Substitutions in a minibinder designed against a CHAT domain-containing protein

The target was a CHAT domain-containing protein from Gammaproteobacteria, possibly one domain of the full protein. The site comprised an exposed strand and the helices and loops around it.

Target sequence: MDLLFVSANSRKEYIDVEREHRILQTLLDSGQHSLQALPAAEVSDLREALRINQTRRSFDALHFCGHASEEHGLHLRGRGQRTDYLKSGTLRGWLKNAGLGLVVLNACQSLSVAKSIASVVPVVIGTTREVRDIAARQFTRDFYTGLTSGLPVTSAFSGALDKQRPSSTPAYVLLQKSPER

Starting design, a 71-residue minibinder: RDFAEDLKSYSFIIEFDDKNADNLDEALELLVKIKEELEKGDSEDSRKRIEELIKRLEEFAKRGFRVEFVN

Folding the sequences together gives this model.
């Protein structure tokens, strides 16, 4: 698995994106997997990475760690300490031919973005409500442990959630697009 | 058994195809409504609304959607 990790933090609501990055680096630090990172990602960084991947195919999965909202889509870095927004429709357009089999939106209330991109990405994971920082990192650890162990994506998803039971588990949703035939 | 508490922990796997993509919005709306009713507490009225929403979601499953609840 070749993963692009995209992170963008906020002054107002801190997320420990560096700990999530370190978890992924540890799990993907083998000759059979790779990790690329876009820390403090700006809209242009993500656009260019997806554009290049349409031909280069250097990653087949994307993991976003940051903030999202129904109104604004993904919250990315702007100039200085400002936030720039990436609308879900724009992101969908960039993903259409980018060659990704999996997108994980590890961000609170990311369902609207997940739904929007599910038409062009075979597997999308998002959340239906607020996600605690610790629970989100534990999901990341257990999910990618399952994937890198060779589990199918739905088995890795179910296994990660079973380990986080019960009331502290965020409401994750996996959207899987079936092949047409 | 604490039915309302079990439903609060639900996560979902939804499988859909291109012909059913428009129905994805309705299925997700039902799931969100179920979560919202669960957060209102454990009243008899909320249980009845949740049961009705689950029945509607099961009808989607019969139309070629696959929805799995993950405890």
């Amino acid at each position: 698995m070749d993963l692009l990790f995209v992170s963008a933090n906020s002054r107002k609501e801190y997320i420990d994106v560096e700990r999530e990055h370190r978890i992924l680096q540890t799990l993907l630090d083998s000759g059979q997997h790779s990790l690329q990172a876009l820390p403090a990602a700006e809209v242009s960084d993500l656009r260019e990475a997806l554009r290049i991947n349409q031909t280069r195919r250097s990653f087949d999965a994307l993991h976003f760690c940051g903030h999202a909202s129904e109104e604004h889509g993904l919250h990315l870095r702007g100039r200085g300490q400002r936030t720039d927004y990436l609308k879900s429709g724009t992101l969908r357009g960039w993903l259409k031919n980018a060659g990704l089999g999996l997108v994980v939106l590890n961000a609170c209330q990311s369902l609207s973005v997940a739904k929007s991109i599910a038409s062009v990405v075979p597997v999308v994971i998002g959340t239906t409500r607020e996600v605690r920082d610790i629970a989100a990192r534990q999901f990341t650890r257990d999910f990618y442990t399952g994937l890198t162990s060779g589990l199918p994506v739905t088995s890795a998803f179910s296994g990660a959630l079973d380990k986080q039971r019960p009331s502290s588990t965020p409401a994750y949703v996996l959207l899987q697009k079936s092949p047409e035939r | 058994r604490d039915f309302a508490e079990d439903l609060k922990s639900y996560s979902f796997i939804i499988e859909f195809d291109d012909k059913n993509a428009d129905n994805l919005d309705e299925a997700l709306e039902l799931l969100v409504k179920i979560k919202e009713e669960l957060e209102k507490g454990d009243s008899e009225d909320s249980r009845k609304r949740i049961e009705e929403l689950i029945k509607r979601l099961e009808e989607f499953a019969k139309r070629g959607f696959r929805v799995e609840f993950v405890n």

Binder residues 12–16 paired through their backbone with target residues Y172–S178, while the binder's second helix lay alongside, near target L111 and K115. All structures and effects on binding were computed rather than measured.

The S11N/K19E/K35Q variant was predicted to bind about as well as the starting design and was set aside. Loop residue 11 exchanged its contacts with target Y172 for hydrogen bonds to S158 and R165. In the second helix, Q35 left target A171 and hydrogen-bonded to T128 and the P170 backbone, while E19 made no steady contact. Binder F12 lost its backbone pairing with target Y172, so gains and losses may have cancelled.

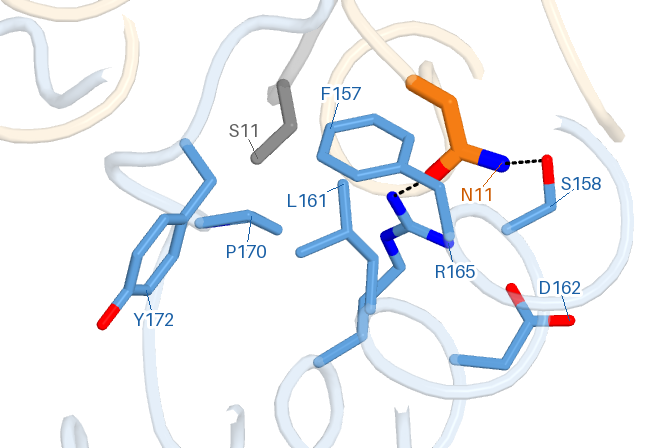
S11N near target S158, L161, R165 and Y172, with the old side chain in gray, the new one in orange and target residues in blue. Each close-up shows one of several predicted models, with close polar atoms joined by dashes; a bond that most other predictions lack is treated as absent in the text.

With Y10N/F16H/L24V, predicted binding moved downward, and no reliable pose emerged. Binder Y10 and L24 had only grazed the target, whereas F16, in the first strand, had nestled against target A118, L175, Q176 and K177. The smaller, more polar histidine probably suited that surface less well.

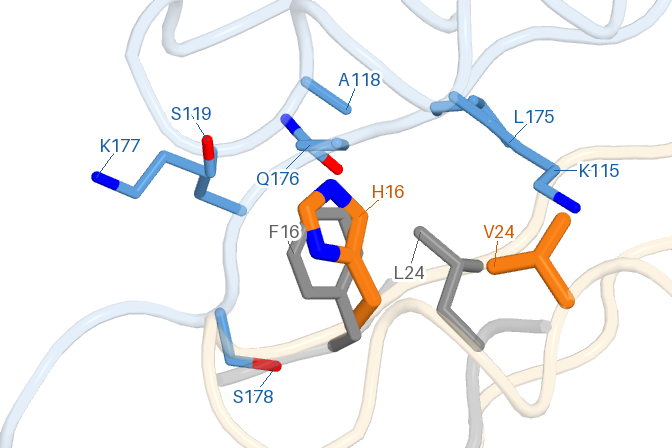
F16H and L24V near target K115, A118, L175 and K177.

S9M/F16S/N71R probably left the binder holding the target less tightly, and its placement was uncertain. Binder S9 and N71 had been peripheral. Serine at 16 removed the entire ring that had covered target A118 and L175, making it the likeliest cause.

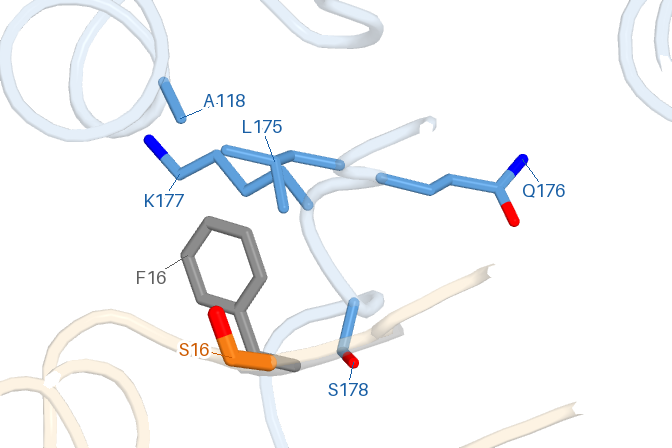
F16S near target A118, L175, Q176 and K177.

S9R/I13T/I14F/V32W appeared unfavorable to predicted binding and gave no dependable complex. Threonine put a hydroxyl where binder I13 had rested against target T154, F157 and L174. Binder I14 had lain against target L175, and V32 close to L111, so aromatic rings there may have been too bulky.

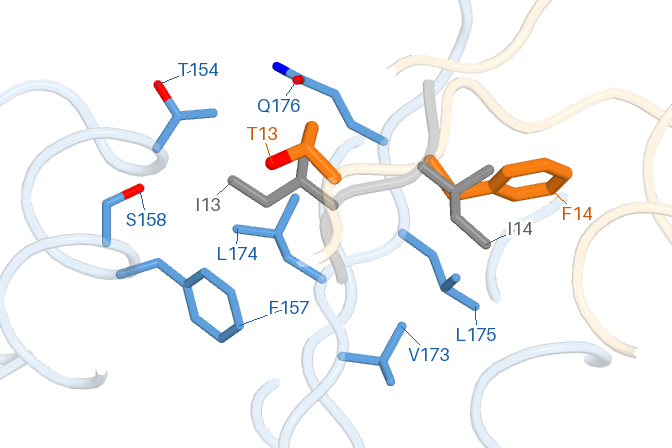
I14F and I13T near target T154, F157, L174 and L175.

In silico, the affinity of K8F/D25T/L28N declined relative to the starting design, with no settled pose. Binder K8 had made no lasting contact. In the second helix, D25T removed the charge that had paired with target K115, and L28N placed a polar amide against L111, either of which could have been costly.

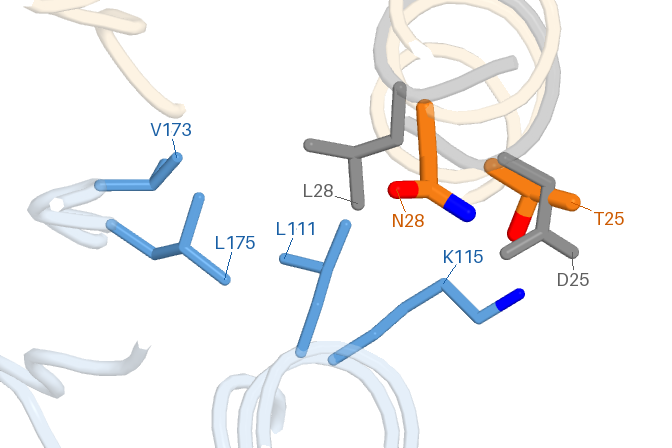
L28N and D25T, laid onto the earlier design's pose, near target L111 and K115.

F12Y/I13V/F16I was judged detrimental to predicted binding, and the model could not place it with confidence. Tyrosine added a hydroxyl to the binder ring that had touched target V173. Positions 13 and 16 stayed hydrophobic but shrank, suggesting that size and shape also mattered against target F157 and L175.

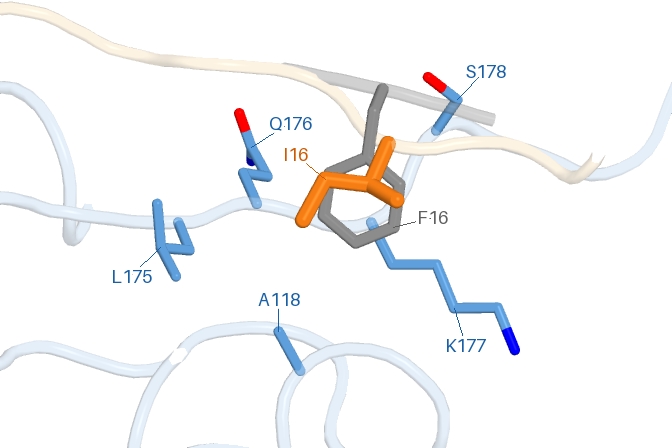
F16I near target A118, L175, Q176 and K177.

For F12L/I13M/E39I, computed binding fell, and no trustworthy pose was found. Flexible methionine may have fitted target F157 and L174 less well than branched isoleucine. The variant also gave up the ring beside target V173 and the salt bridge to R129, but the effects could not be separated.

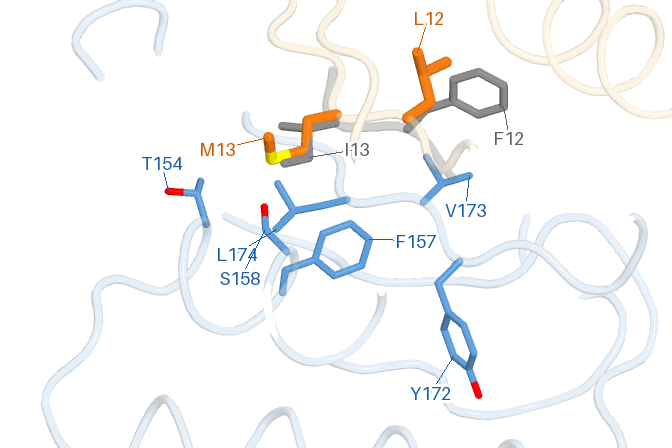
I13M and F12L near target F157, V173 and L174.

F16V/K19F/K35R likely weakened binding in the model, which left the complex unresolved. Binder K19 had lacked a steady partner, and K35 had touched target A171. Valine at 16 was probably too short to span the surface from target A118 to K177.

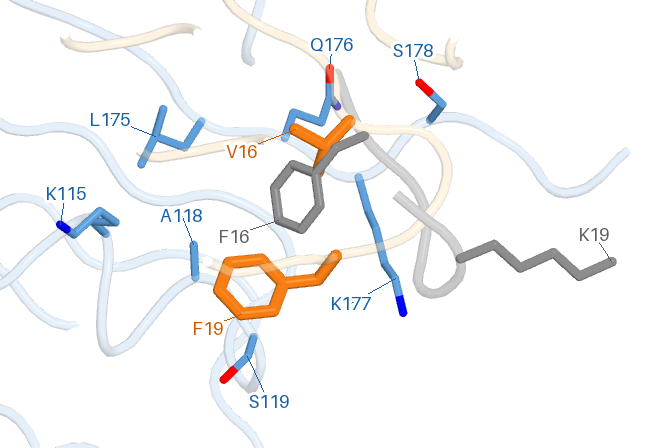
F16V and K19F near target A118, L175 and K177.

I13S/F16L/D18G also seemed unfavorable to computed binding, with no clear docking position. Serine stripped away most of the side chain facing target F157, leucine lacked the flat ring at 16, and glycine removed the loop's salt bridge with target K177. Any relief of repulsion from target E180 apparently did not compensate.

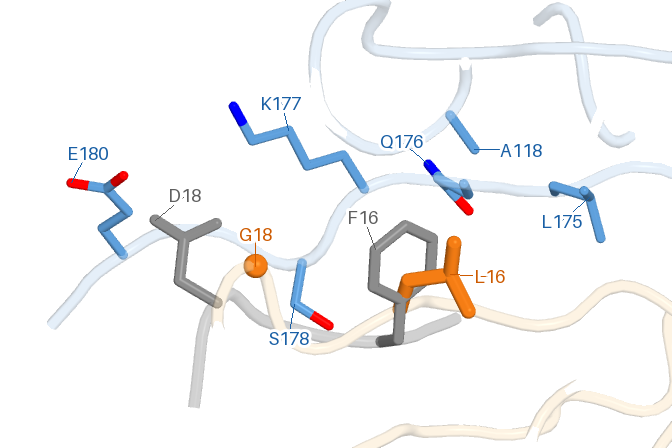
F16L and D18G near target L175, K177 and E180.

The modelled affinity of E5R/D17N/L28V/N71E was on par with that of the starting design, which was retained. Binder positions 5, 17 and 71 still touched the target lightly or not at all. V28 kept leucine's contacts with target L111 and K115, suggesting that a smaller nonpolar residue sufficed, and binder E29 gained a salt bridge to K115.

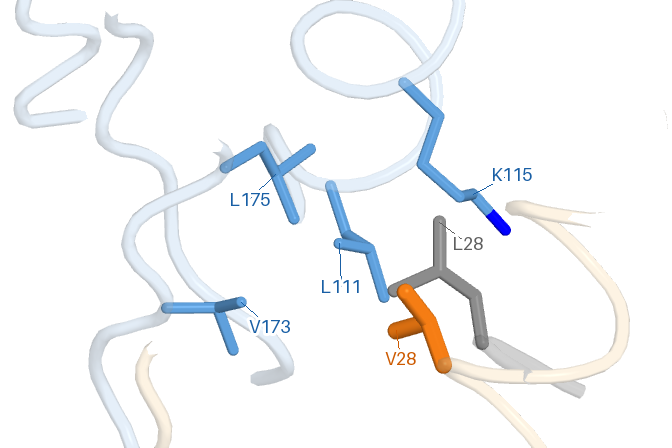
L28V near target L111, K115 and L175.

The computed verdict on K8I/E15A/L28F was detrimental, and its pose was unreliable. Binder position 8 had been free of steady contacts, but alanine at 15 could not reproduce the side-chain hydrogen bond to target S178. Phenylalanine at 28 may have crowded target L111 and K115.

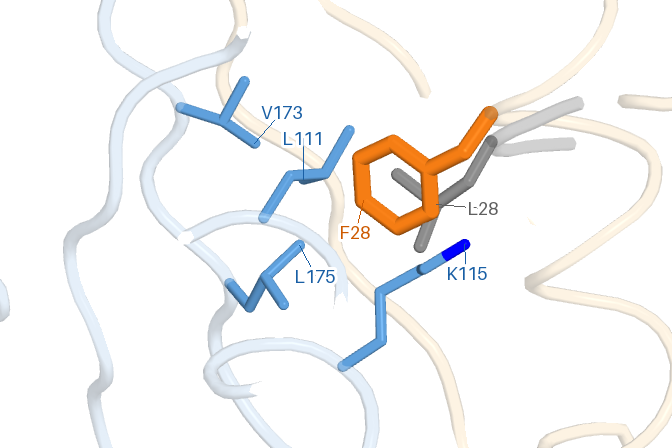
L28F near target L111, K115 and L175.

With S11D/I14E/F16Y/D18Q, predicted binding dropped, and no convincing complex formed. Binder S11 had bonded to the target Y172 backbone, and D18 had paired with K177. Besides altering both, the variant put a charge at 14 and a hydroxyl at 16, which plausibly clashed with the nonpolar surface around target L175.

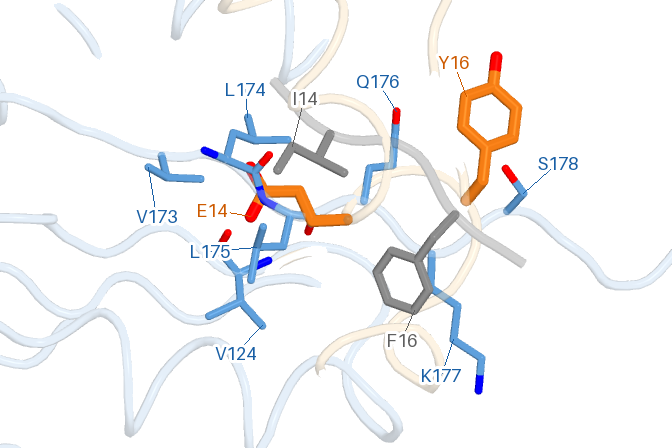
F16Y and I14E, laid onto the earlier design's pose, near target V173, L175 and K177.

I13G/F16V/L24I/D25N was expected to bind less tightly and could not be positioned reliably. Binder L24 had been marginal, but the other substitutions removed the side chain facing target F157, the ring over A118 and the charge opposite K115. The decline probably reflected some combination of these losses.

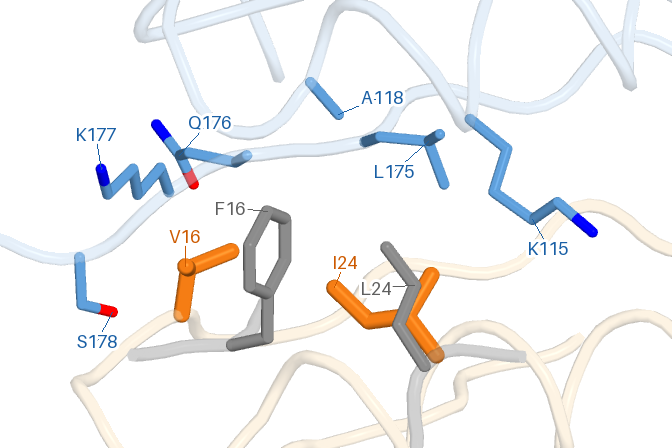
F16V and L24I, laid onto the earlier design's pose, near target K115, A118 and L175.

F12P/I14V/K35Q appeared favorable to predicted binding and became the best design so far. Proline, which has no backbone NH, lost the pairing with target Y172 but kept the bond to L174 and the contact with V173. Its rigid ring may have steadied the loop entering the strand. V14 preserved isoleucine's backbone bonds and contact with target L175.

Q35 again traded target A171 for hydrogen bonds to T128 and P170, and binder V32 and L38 gained contacts with target T128 and T169, respectively. Because K35Q had also appeared in a neutral variant, it could not be credited alone.

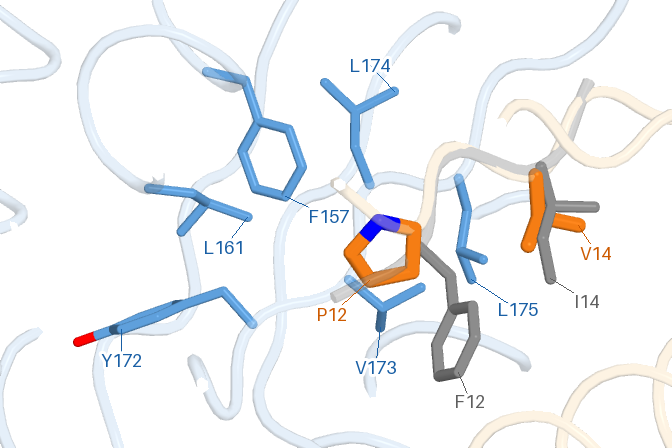
F12P and I14V near target Y172, V173, L174 and L175.

In silico, adding K8R/S11N/E15T greatly improved affinity over the best design so far, and all three substitutions were carried forward. Binder S11 had by then been resting on target S158, whereas N11 reached F157, P170 and Y172 and hydrogen-bonded to the A160 backbone. T15 shifted the hydrogen bond from target S178 to Q176, and its branched side chain is well suited to a strand. R8 remained peripheral, and binder S9 and F16 each lost a backbone hydrogen bond.

The gain plausibly arose at 11 or 15. Asparagine had sat differently in the earlier neutral variant, so any benefit from it probably depended on its neighbors, perhaps P12.

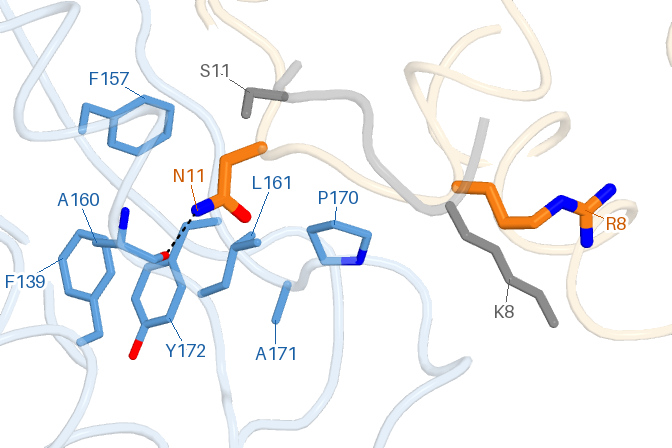
S11N and K8R near target F157, A160, P170 and Y172.

A21L/L28A/E39A/R66K was judged beneficial to predicted binding and replaced the best design so far. In the second helix, L21 reached target S119, where alanine had made no steady contact. A28 kept K115 and touched L111 in place of L175 on the target, perhaps letting the helix settle closer. A39 still touched target R129 without the salt bridge, and position 66 stayed out of contact. Binder S9 and Y10 also engaged target R165, but no single substitution could be assigned the gain.

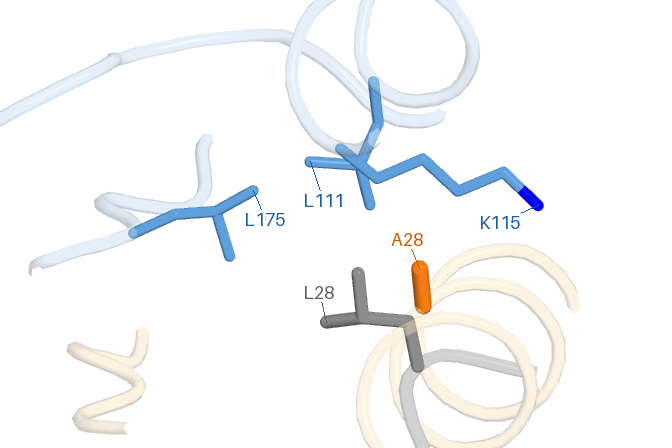
L28A near target L111, K115 and L175.

This variant was the best overall and was predicted to bind far better than the starting design, with a confidently modelled interface.

Final design: RDFAEDLRSYNPIVTFDDKNLDNLDEAAELLVKIQEELAKGDSEDSRKRIEELIKRLEEFAKRGFKVEFVN

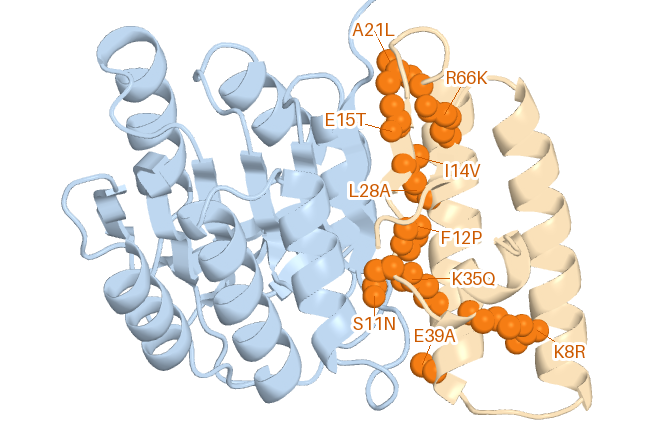
The final complex, with the target in pale blue, the binder in pale orange and side chains that differ from the start as orange spheres.

The predictions favored a binder that paired its backbone with target L174, Q176 and S178, with I13 against target T154, F157 and L174, and F16 over target A118 and L175. Every variant replacing I13 or F16 fared worse, even with similar residues, although each carried other substitutions. Around these, the favored binder residues were asparagine at 11 together with proline at 12, a compact hydrophobe at 14 and threonine at 15 to bond with target Q176.

Along the second helix, the predictions favored leucine at 21, a small nonpolar residue at 28 facing target L111, and glutamine at 35 bonding to target T128. Binder D18 and D25 were retained opposite target K177 and K115, whereas the salt bridge to R129 was dispensable. The changes to avoid, on this computed evidence, were replacing binder I13 or F16, neutralizing D18 or D25, and placing aromatic or polar side chains at 14 or 28.